# Side-chain swaps in a minibinder for a BLUF domain-containing protein

The target is a BLUF domain-containing protein from Gammaproteobacteria.

Target sequence: MHIIVYISEYTGRDEDIEADLADITQLAQINNVEAQITGLLFYHDRHFLQVIEAEQVTLANLMDVLAKDPRHKNIERIVDETIPARSFSDWHMASFNLSDDEPLVPEEIKKITELFKDNVSIASAGGDLLVGFYQSMLTKTL

Starting binder sequence: MEEEAKKIAEKLAKKVAEIVKELSSKKKGMAFLFDLIVITVKEIKKLIKEITEDSKKQTIIYRYLIKELIPQGVDLGIEYLNN

Computed backbone of the complex, before any changes:
Amino acid sequence: MHIIVYISEYTGRDEDIEADLADITQLAQINNVEAQITGLLFYHDRHFLQVIEAEQVTLANLMDVLAKDPRHKNIERIVDETIPARSFSDWHMASFNLSDDEPLVPEEIKKITELFKDNVSIASAGGDLLVGFYQSMLTKTL
Amino acid sequence: MEEEAKKIAEKLAKKVAEIVKELSSKKKGMAFLFDLIVITVKEIKKLIKEITEDSKKQTIIYRYLIKELIPQGVDLGIEYLNN
Repeated sequence: MHIIVYISEYTGRDEDIEADLADITQLAQINNVEAQITGLLFYHDRHFLQVIEAEQVTLANLMDVLAKDPRHKNIERIVDETIPARSFSDWHMASFNLSDDEPLVPEEIKKITELFKDNVSIASAGGDLLVGFYQSMLTKTL
Repeated sequence: MEEEAKKIAEKLAKKVAEIVKELSSKKKGMAFLFDLIVITVKEIKKLIKEITEDSKKQTIIYRYLIKELIPQGVDLGIEYLNN
């Protein structure tokens, strides 16, 4: 089992993001079940962050497809590691459009914190970066 | 190479601390964390390009920073904000 976390830059218009995100999520949910790919997709301020889990060859093929998708550019991998098991097995893709001015409700923060804490902190320096920054913000905010 | 990467990590930690200070007044929750990640990766790419234009060296330095030095830089940045 392998995990990739990457960021990329959205190439569409600001008014098109909700429609593009919905299309990406719907197609991913269909295709990712067949290919046994699980993960999360976040969008904020012209950038995507995607977490994807599958067998290494499957992820390599997916990354080739993603590199050709015209809706984003400048893909940068921040986690690219072998993992013992999936962390998001129920999520063939879930997407989140994050708002600058709208904080997550406490229940959502708790769910996301547990997902990142349990899964990202185990395997890599990139994971430690994500967990450390998120935990620091929770401590100061709460 | 290792000395240069350590220098980059120290610059990165200081820059991250400044970014956290500015973002924390404007954004909250996952949006803050998301922007911090994006800007940090952009700063890493920028700093690596200042050292070399050789794509093989850029990849080696990036891999070193991701695995060996970025946790240290993040820890220093968080300490800077807390002091």

All structures and binding effects described here are computed, and none has been measured.

## Step 1: p.Met30Leu/p.Lys42Ile

The pair p.Met30Leu/p.Lys42Ile is computed to be unfavorable relative to the starting design, which remains the current lead. On binder helix 2, Met30 rests against the target's Phe42, Leu98, Ile112 and Phe116, while Lys42 hydrogen-bonds to target His47. Leucine is less flexible than methionine, and isoleucine cannot form that bond. Either could matter, but the variant cannot be placed reliably on the target.

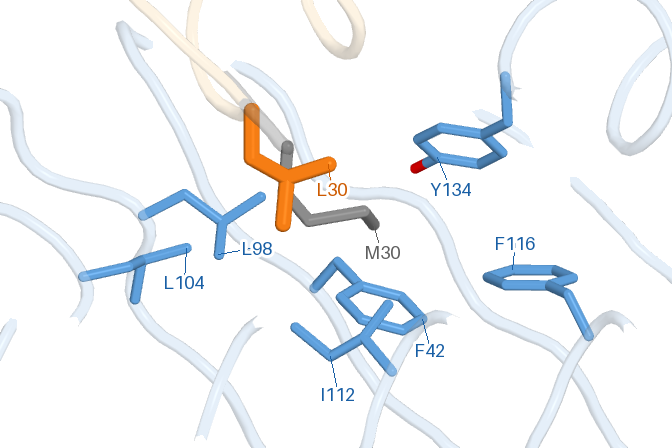
The site of p.Met30Leu near target Phe42, Leu98, Ile112 and Phe116, with the old side chain gray, the new one orange and target residues blue. The close-ups each come from a single predicted structure, whose polar contacts are dashed; the text counts only contacts that most of the models share.

## Step 2: p.Phe32Tyr/p.Leu33Val/p.Phe34Tyr

With p.Phe32Tyr/p.Leu33Val/p.Phe34Tyr, the binder comes out behind in the prediction, and its position is uncertain. Binder Phe34 normally nestles among the target's strand residues Phe42, Tyr43, His44, His47, Phe48, Leu49 and Leu98, where an added hydroxyl may be hard to bury. The other swaps alter side chains that meet target Met137 (binder Phe32) and Phe133 and Tyr134 (binder Leu33).

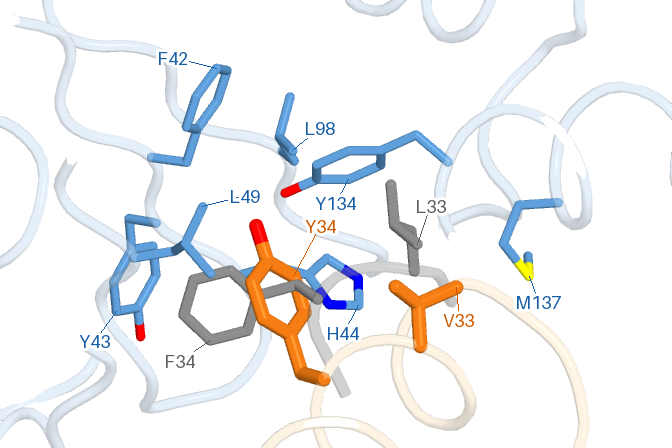
The swaps p.Phe34Tyr and p.Leu33Val, with target Phe42, His44, Leu49 and Tyr134.

## Step 3: p.Ala31Gly/p.Phe34His/p.Leu36Arg/p.Lys42Arg

The combination p.Ala31Gly/p.Phe34His/p.Leu36Arg/p.Lys42Arg is inferior by the score and yields no dependable complex. Histidine makes the ring at binder position 34 polar, and arginine brings charge to where Leu36 lay against target Phe133. Both plausibly cost more than trimming the lightly engaged Ala31 or keeping a positive charge at 42.

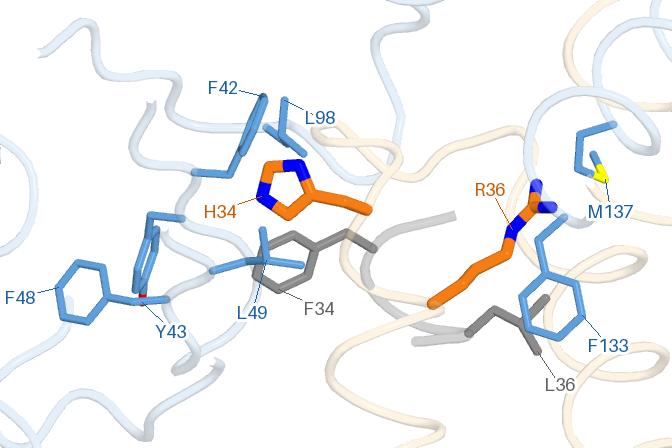
The swaps p.Phe34His and p.Leu36Arg, laid onto the earlier design's pose, near target Phe42, Leu49 and Phe133.

## Step 4: p.Leu36Val/p.Val38Thr

The p.Leu36Val/p.Val38Thr variant is predicted to bind more weakly. Valine shortens the binder's reach toward target Phe133, and threonine puts a hydroxyl where Val38 leaned on target His47. Reduced nonpolar contact is a reasonable guess, though there is no trustworthy model to check it against.

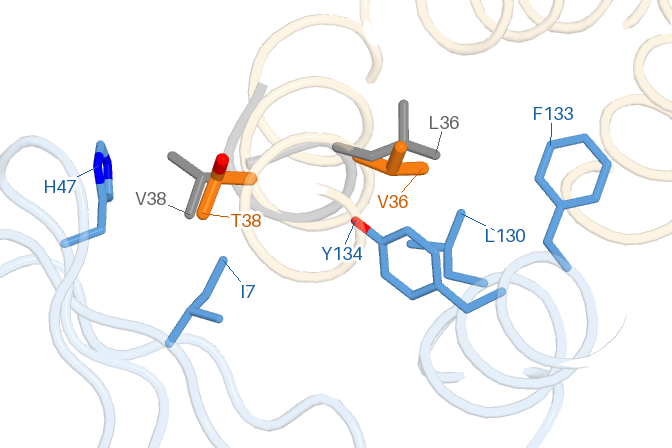
The swaps p.Val38Thr and p.Leu36Val beside target Ile7, His47 and Phe133.

## Step 5: p.Lys27Tyr/p.Asp35Asn/p.Ile66Leu

Together, p.Lys27Tyr/p.Asp35Asn/p.Ile66Leu come out behind in the prediction, with the binder's placement unresolved. Lys27, in a binder loop, makes a salt bridge with target Asp100 and a hydrogen bond to His44; tyrosine has no charge for the bridge. The other swaps look milder. Asparagine could in principle keep binder Asp35's bond to target His44, and binder Ile66 only grazes target Ile78.

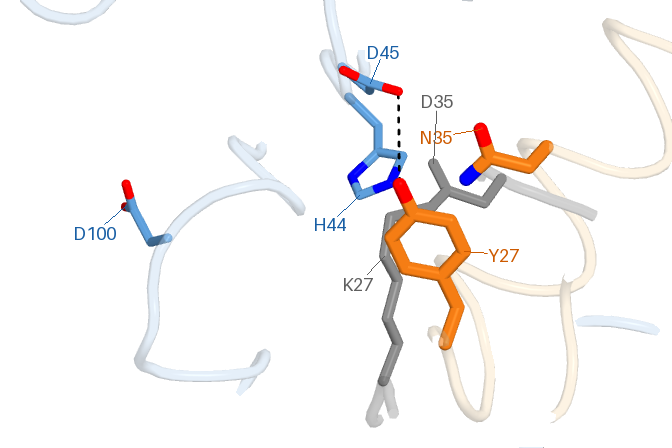
The swaps p.Lys27Tyr and p.Asp35Asn with target His44, Asp45 and Asp100.

## Step 6: p.Ile37Phe/p.Ile70Leu/p.Val74Ala/p.Leu81Tyr

The set p.Ile37Phe/p.Ile70Leu/p.Val74Ala/p.Leu81Tyr is computed to be unfavorable, and no clear binding arrangement emerges. A ring replacing binder Ile37 may crowd target Leu49, while alanine offers target Phe133 less surface than Val74 did. Positions 70 and 81, on binder helix 3, had no lasting hold on the target.

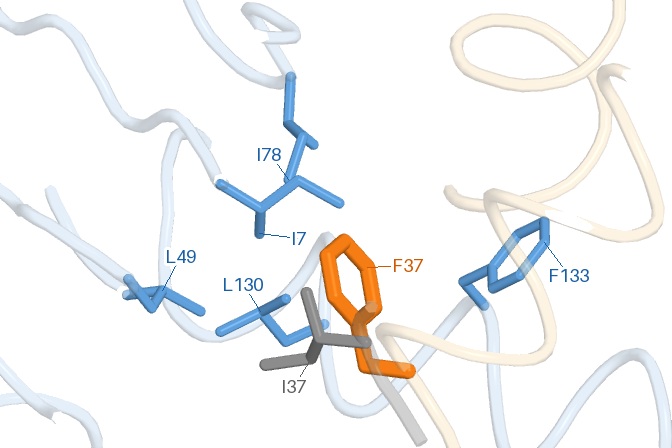
The swap p.Ile37Phe among target Ile7, Leu49, Ile78 and Phe133.

## Step 7: p.Ala17Lys/p.Ile70Leu/p.Leu81Met

The trio p.Ala17Lys/p.Ile70Leu/p.Leu81Met is superior by the score and becomes the current lead. The binder settles differently: its Leu70 reaches target Ile78 and its Met81 meets target Ser136, while Lys17 on helix 1 stays clear. Binder Lys27, Met30 and Ala31 gain contacts with target Asp45, Met137 and His44 respectively, although Leu33 leaves target Tyr134 and Lys42 stops leaning on His47. Better engagement of helix 3 may explain the gain, which suggests Leu70 was not the trouble in step 6.

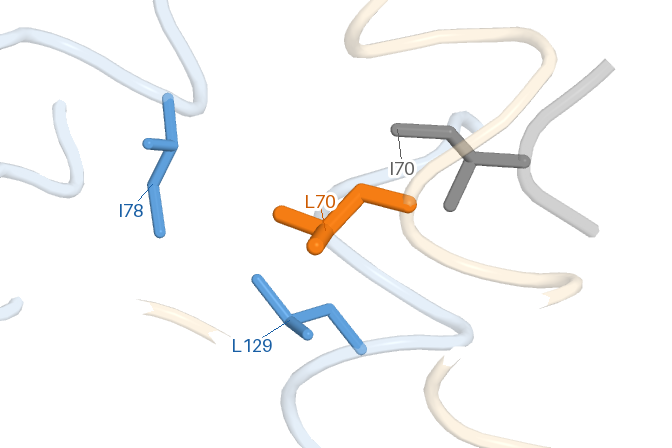
The swap p.Ile70Leu next to target Ile78 and Leu129.

## Step 8: p.Ala31Val/p.Asp35Ser/p.Ile78Leu

Adding p.Ala31Val/p.Asp35Ser/p.Ile78Leu gives a design predicted to bind more tightly, and all three swaps are kept. Binder Asp35 had been close to target Asp45, so neutral serine probably relieves repulsion. Binder Val31 adds target Leu98 to its His44 contact, and binder Leu78 spreads along a target helix from Gly132 to Gln135 and Ser136. Binder Lys42 again leans on target His47, while Lys27 loses its bridge to Asp45. The credit cannot be divided.

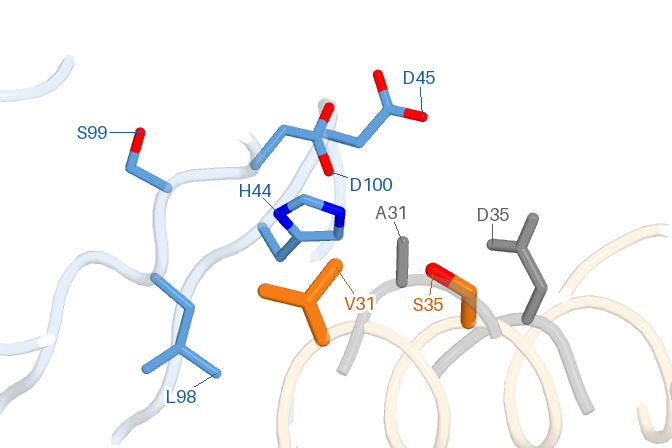
The swaps p.Ala31Val and p.Asp35Ser near target His44, Asp45 and Leu98.

## Step 9: p.Gly29Leu/p.Phe34Leu/p.Lys45Tyr

The p.Gly29Leu/p.Phe34Leu/p.Lys45Tyr design comes out far behind in the prediction and cannot be positioned with confidence. Leucine at binder position 34 is nonpolar but lacks the flat ring that fitted the target's strands. Replacing binder Lys45 removes a salt bridge to target Glu76, and replacing Gly29 adds bulk to a binder loop near target Ser136. Each is a credible liability.

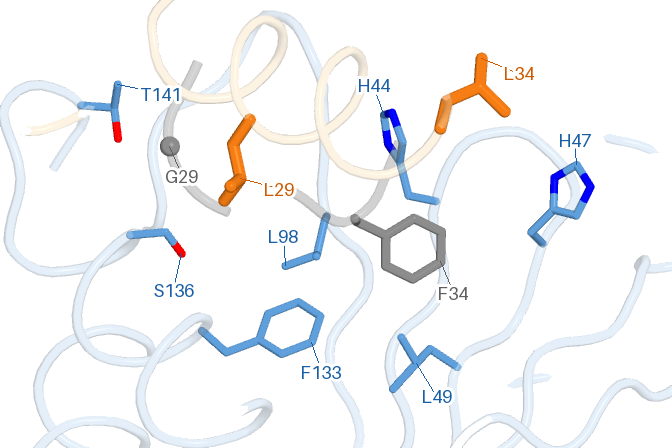
The swaps p.Phe34Leu and p.Gly29Leu, laid onto the earlier design's pose, with target His47, Leu49 and Ser136.

## Step 10: p.Leu33Met/p.Thr59Asp

The change p.Leu33Met/p.Thr59Asp is computed to be favorable and is carried forward. Binder Met33 keeps leucine's contacts with target Phe133 and Ser136 but gives up Gly132, and binder Leu70 now also reaches target Leu129. Asp59 on binder helix 3 does not engage the target. An unbranched methionine may let the helices seat better, but the contacts leave the cause open.

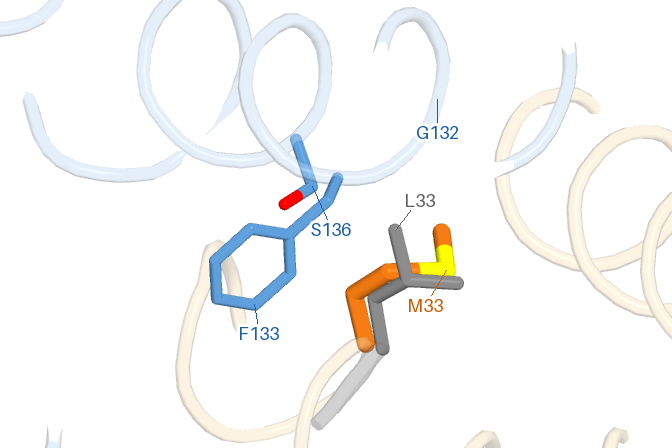
The swap p.Leu33Met against target Gly132, Phe133 and Ser136.

## Step 11: p.Tyr62Phe/p.Val74Gln

With p.Tyr62Phe/p.Val74Gln, predicted binding is weaker. Losing the hydroxyl of binder Tyr62 removes its hydrogen bond to the backbone of target Arg77. Where binder Val74 sat against target Leu129 and Gly132, polar glutamine only brushes Asp128 and Leu129, and binder Leu70 also lets go of Leu129. Both swaps seem to loosen helix 3.

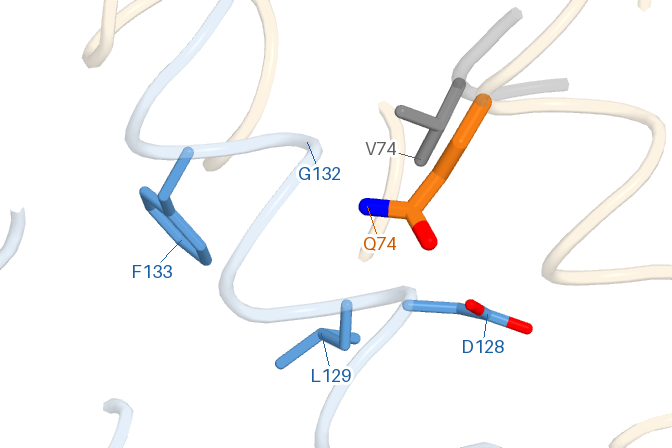
The swap p.Val74Gln near target Asp128, Leu129 and Gly132.

## Step 12: p.Ser24Gly/p.Ile39Ser/p.Ile60Glu/p.Ile66Val

The four swaps p.Ser24Gly/p.Ile39Ser/p.Ile60Glu/p.Ile66Val come out ahead in the prediction and join the current lead. Binder Val66 touches target Ile78, as isoleucine did by this stage. The other positions, one on each binder helix, lie away from the target before and after. The contacts do not explain this gain.

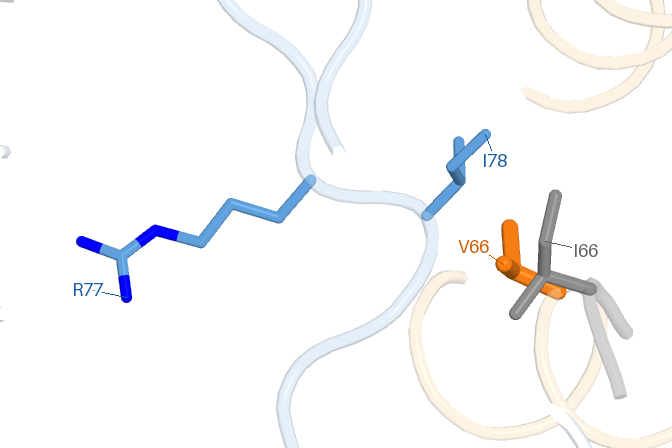
The swap p.Ile66Val beside target Arg77 and Ile78.

## Step 13: p.Val38Phe/p.Met81Leu

By the score, p.Val38Phe/p.Met81Leu is inferior. Both new side chains keep their target partners: Ile7 and His47 for Phe38, Ser136 and Thr139 for Leu81. The visible loss is at binder Lys42, which gives up a salt bridge to target Glu9 and its hold on His47, including the hydrogen bond. The large ring, one helical turn away, may displace it.

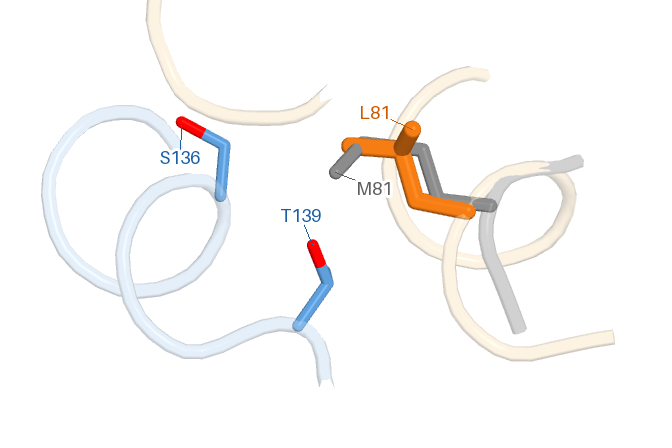
The swap p.Met81Leu with target Ser136 and Thr139.

## Step 14: p.Lys28Met/p.Met33Leu/p.Leu78Val

The combination p.Lys28Met/p.Met33Leu/p.Leu78Val is computed to be strongly unfavorable. The shorter binder Val78 keeps target Gln135 but misses Gly132 and Ser136. Binder Leu70, Val74 and Met81 lose target Leu129, Gly132 and Thr139 respectively, suggesting that helix 3 sits less snugly. Binder Leu33 regains target Gly132 and Ile37 picks up Phe133, without making up the loss. Replacing binder Lys28 removes a like-charge pairing with target Lys140, but also the contact itself.

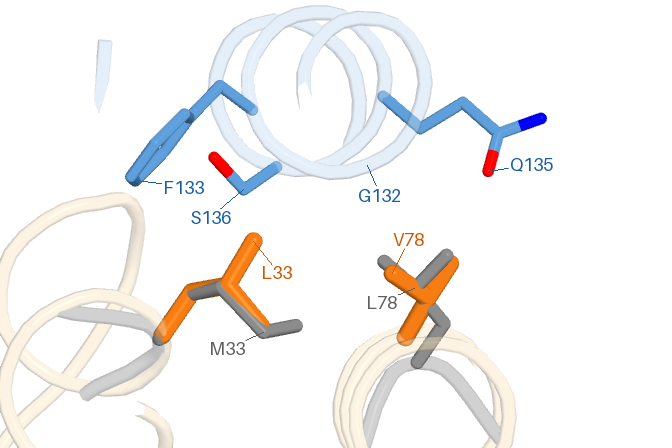
The swaps p.Met33Leu and p.Leu78Val along target Gly132, Phe133, Gln135 and Ser136.

## Step 15: p.Gly29Asp/p.Met30Leu/p.Phe34Asn/p.Val41Lys

The p.Gly29Asp/p.Met30Leu/p.Phe34Asn/p.Val41Lys variant is predicted to bind much more weakly, with no credible complex. Small, polar asparagine is unlikely to fill the space of binder Phe34, and lysine puts a charge where Val41 met target Ile7 and Glu76. The binder also loses Met30's long reach among nonpolar target residues and Gly29's loop flexibility, so the cause may be shared.

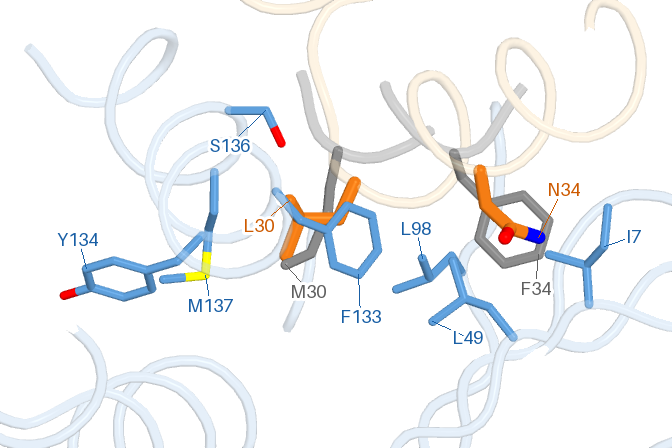
The swaps p.Met30Leu and p.Phe34Asn, laid onto the earlier design's pose, near target Leu49, Leu98, Phe133 and Met137.

## Step 16: p.Met33Leu/p.Leu47Asp/p.Leu70Ile/p.Pro71Arg

The set p.Met33Leu/p.Leu47Asp/p.Leu70Ile/p.Pro71Arg is markedly inferior by the score. The binder moves: its Ile70 keeps target Ile78 but loses Leu129, and its Leu33 trades target Ser136 for Gly132. Binder Arg71 skims target Asp128, where proline skimmed Ala125. As in step 14, which also restored Leu33, binder Val74 and Met81 lose target Gly132 and Thr139. Binder Asp47 does not contact the target, but a charge replacing leucine could disturb the binder's own fold.

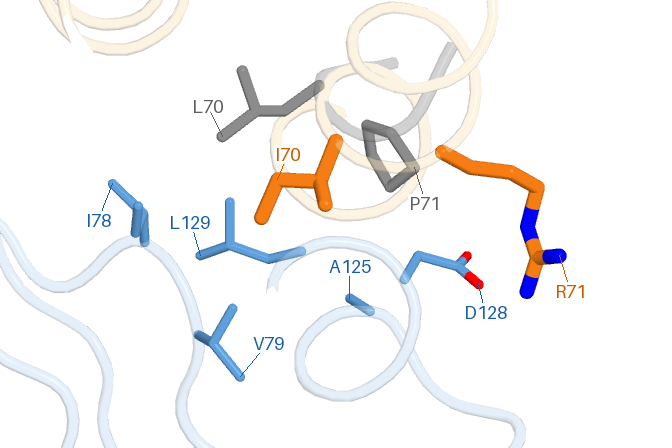
The swaps p.Leu70Ile and p.Pro71Arg near target Ile78, Ala125, Asp128 and Leu129.

## Step 17: p.Phe34Leu/p.Ser35Thr/p.Lys67Glu/p.Pro71Leu

In the prediction, p.Phe34Leu/p.Ser35Thr/p.Lys67Glu/p.Pro71Leu comes out far behind, leaving the binding geometry in doubt. Binder Ser35 had only a glancing contact with target His44, as did Lys67 and Pro71 with target Ala125. That makes the loss of the deeply engaged Phe34 the likeliest cause, echoing step 9.

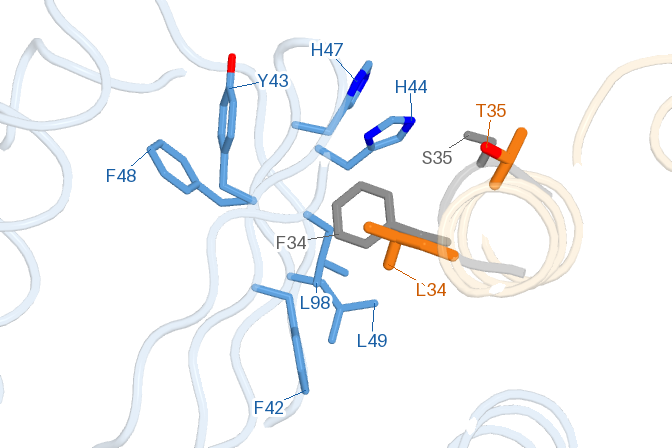
The swaps p.Phe34Leu and p.Ser35Thr among target Phe42, His44, His47 and Leu49.

## Step 18: p.Phe34His/p.Val38Ser/p.Val74Leu

With p.Phe34His/p.Val38Ser/p.Val74Leu, the binder is predicted to bind far more weakly. Its His34 keeps most of phenylalanine's neighbors, losing target Phe48, and even hydrogen-bonds to the backbone of target His47. Binder Ser38 still meets target Ile7 and His47, Leu74 touches target Leu129 in place of Gly132, and Lys42 loses its bridge to target Glu9. A new hydrogen bond may not repay the cost of burying polar groups where nonpolar ones sat.

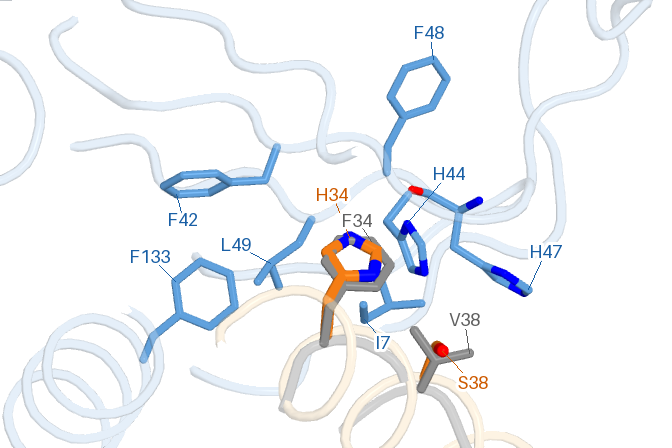
The swaps p.Phe34His and p.Val38Ser with target Ile7, Phe42, His47 and Phe48.

## Step 19: p.Val31Gly/p.Gly73Ala

The pair p.Val31Gly/p.Gly73Ala comes out ahead in the prediction and is kept. Binder Val31 had rested on target His44 and Leu98; glycine instead hydrogen-bonds to His44 through its backbone, perhaps by allowing a closer approach. Binder Ala73 does not touch the target but may stabilize helix 3. The gain comes despite lost packing of binder Ile37, Lys42 and Tyr62 against target Leu49, His47 and Arg77. It suggests that Gly31 was not the problem in step 3.

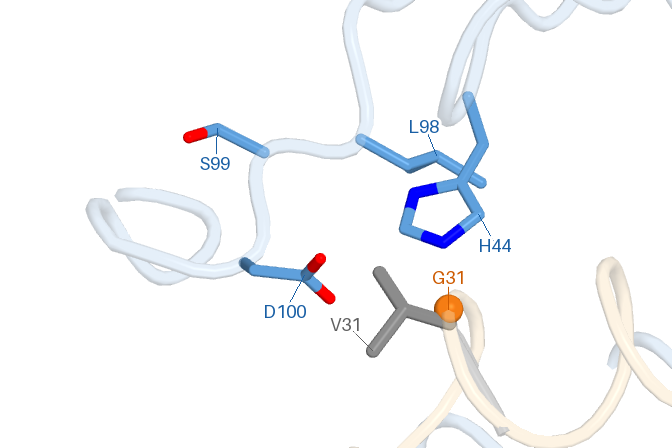
The swap p.Val31Gly near target His44, Leu98 and Asp100.

## The final design

The current lead after step 19 is the best overall, carrying steps 7, 8, 10, 12 and 19. It is far superior to the starting design by the score, and its interface is modelled with confidence.

Final binder sequence: MEEEAKKIAEKLAKKVKEIVKELGSKKKGMGFMFSLIVSTVKEIKKLIKEITEDSKKQDEIYRYLVKELLPQAVDLGLEYMNN

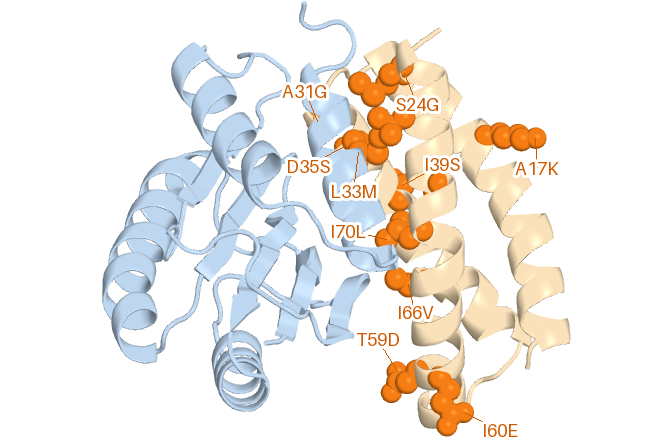
The whole final complex, with the target pale blue, the binder pale orange and side chains that differ from the start as orange spheres.

## What this target wants from a binder

The predictions favor a helix 2 anchored by Phe34, whose ring lies between the target's strands and Phe133. Every variant with tyrosine, histidine, leucine or asparagine there falls behind, though always alongside other swaps. Around it, the favored binder has flexible methionines at 30 and 33 against target Phe133 and its neighbors, compact valines at 38 and 41 against target Ile7, and glycine at 31 beside target His44.

On binder helix 3, the predictions favor nonpolar side chains that span target Ile78 and the stretch from Leu129 to Thr139: Val66, Leu70, Val74, Leu78 and Met81.

Polar binder residues complete the modelled interface. Lys27 pairs with target Asp45 and Asp100, and Lys45 with Glu76. Ser35, Lys42 and Tyr62 hydrogen-bond to target His44, His47 and the Arg77 backbone respectively.

The predictions argue against negative charge near target Asp45, polar replacements at binder positions 34, 38 and 74, a bulky ring at 38, and a shorter side chain at 78. Since no swap was tried alone, these preferences are inferences from combinations.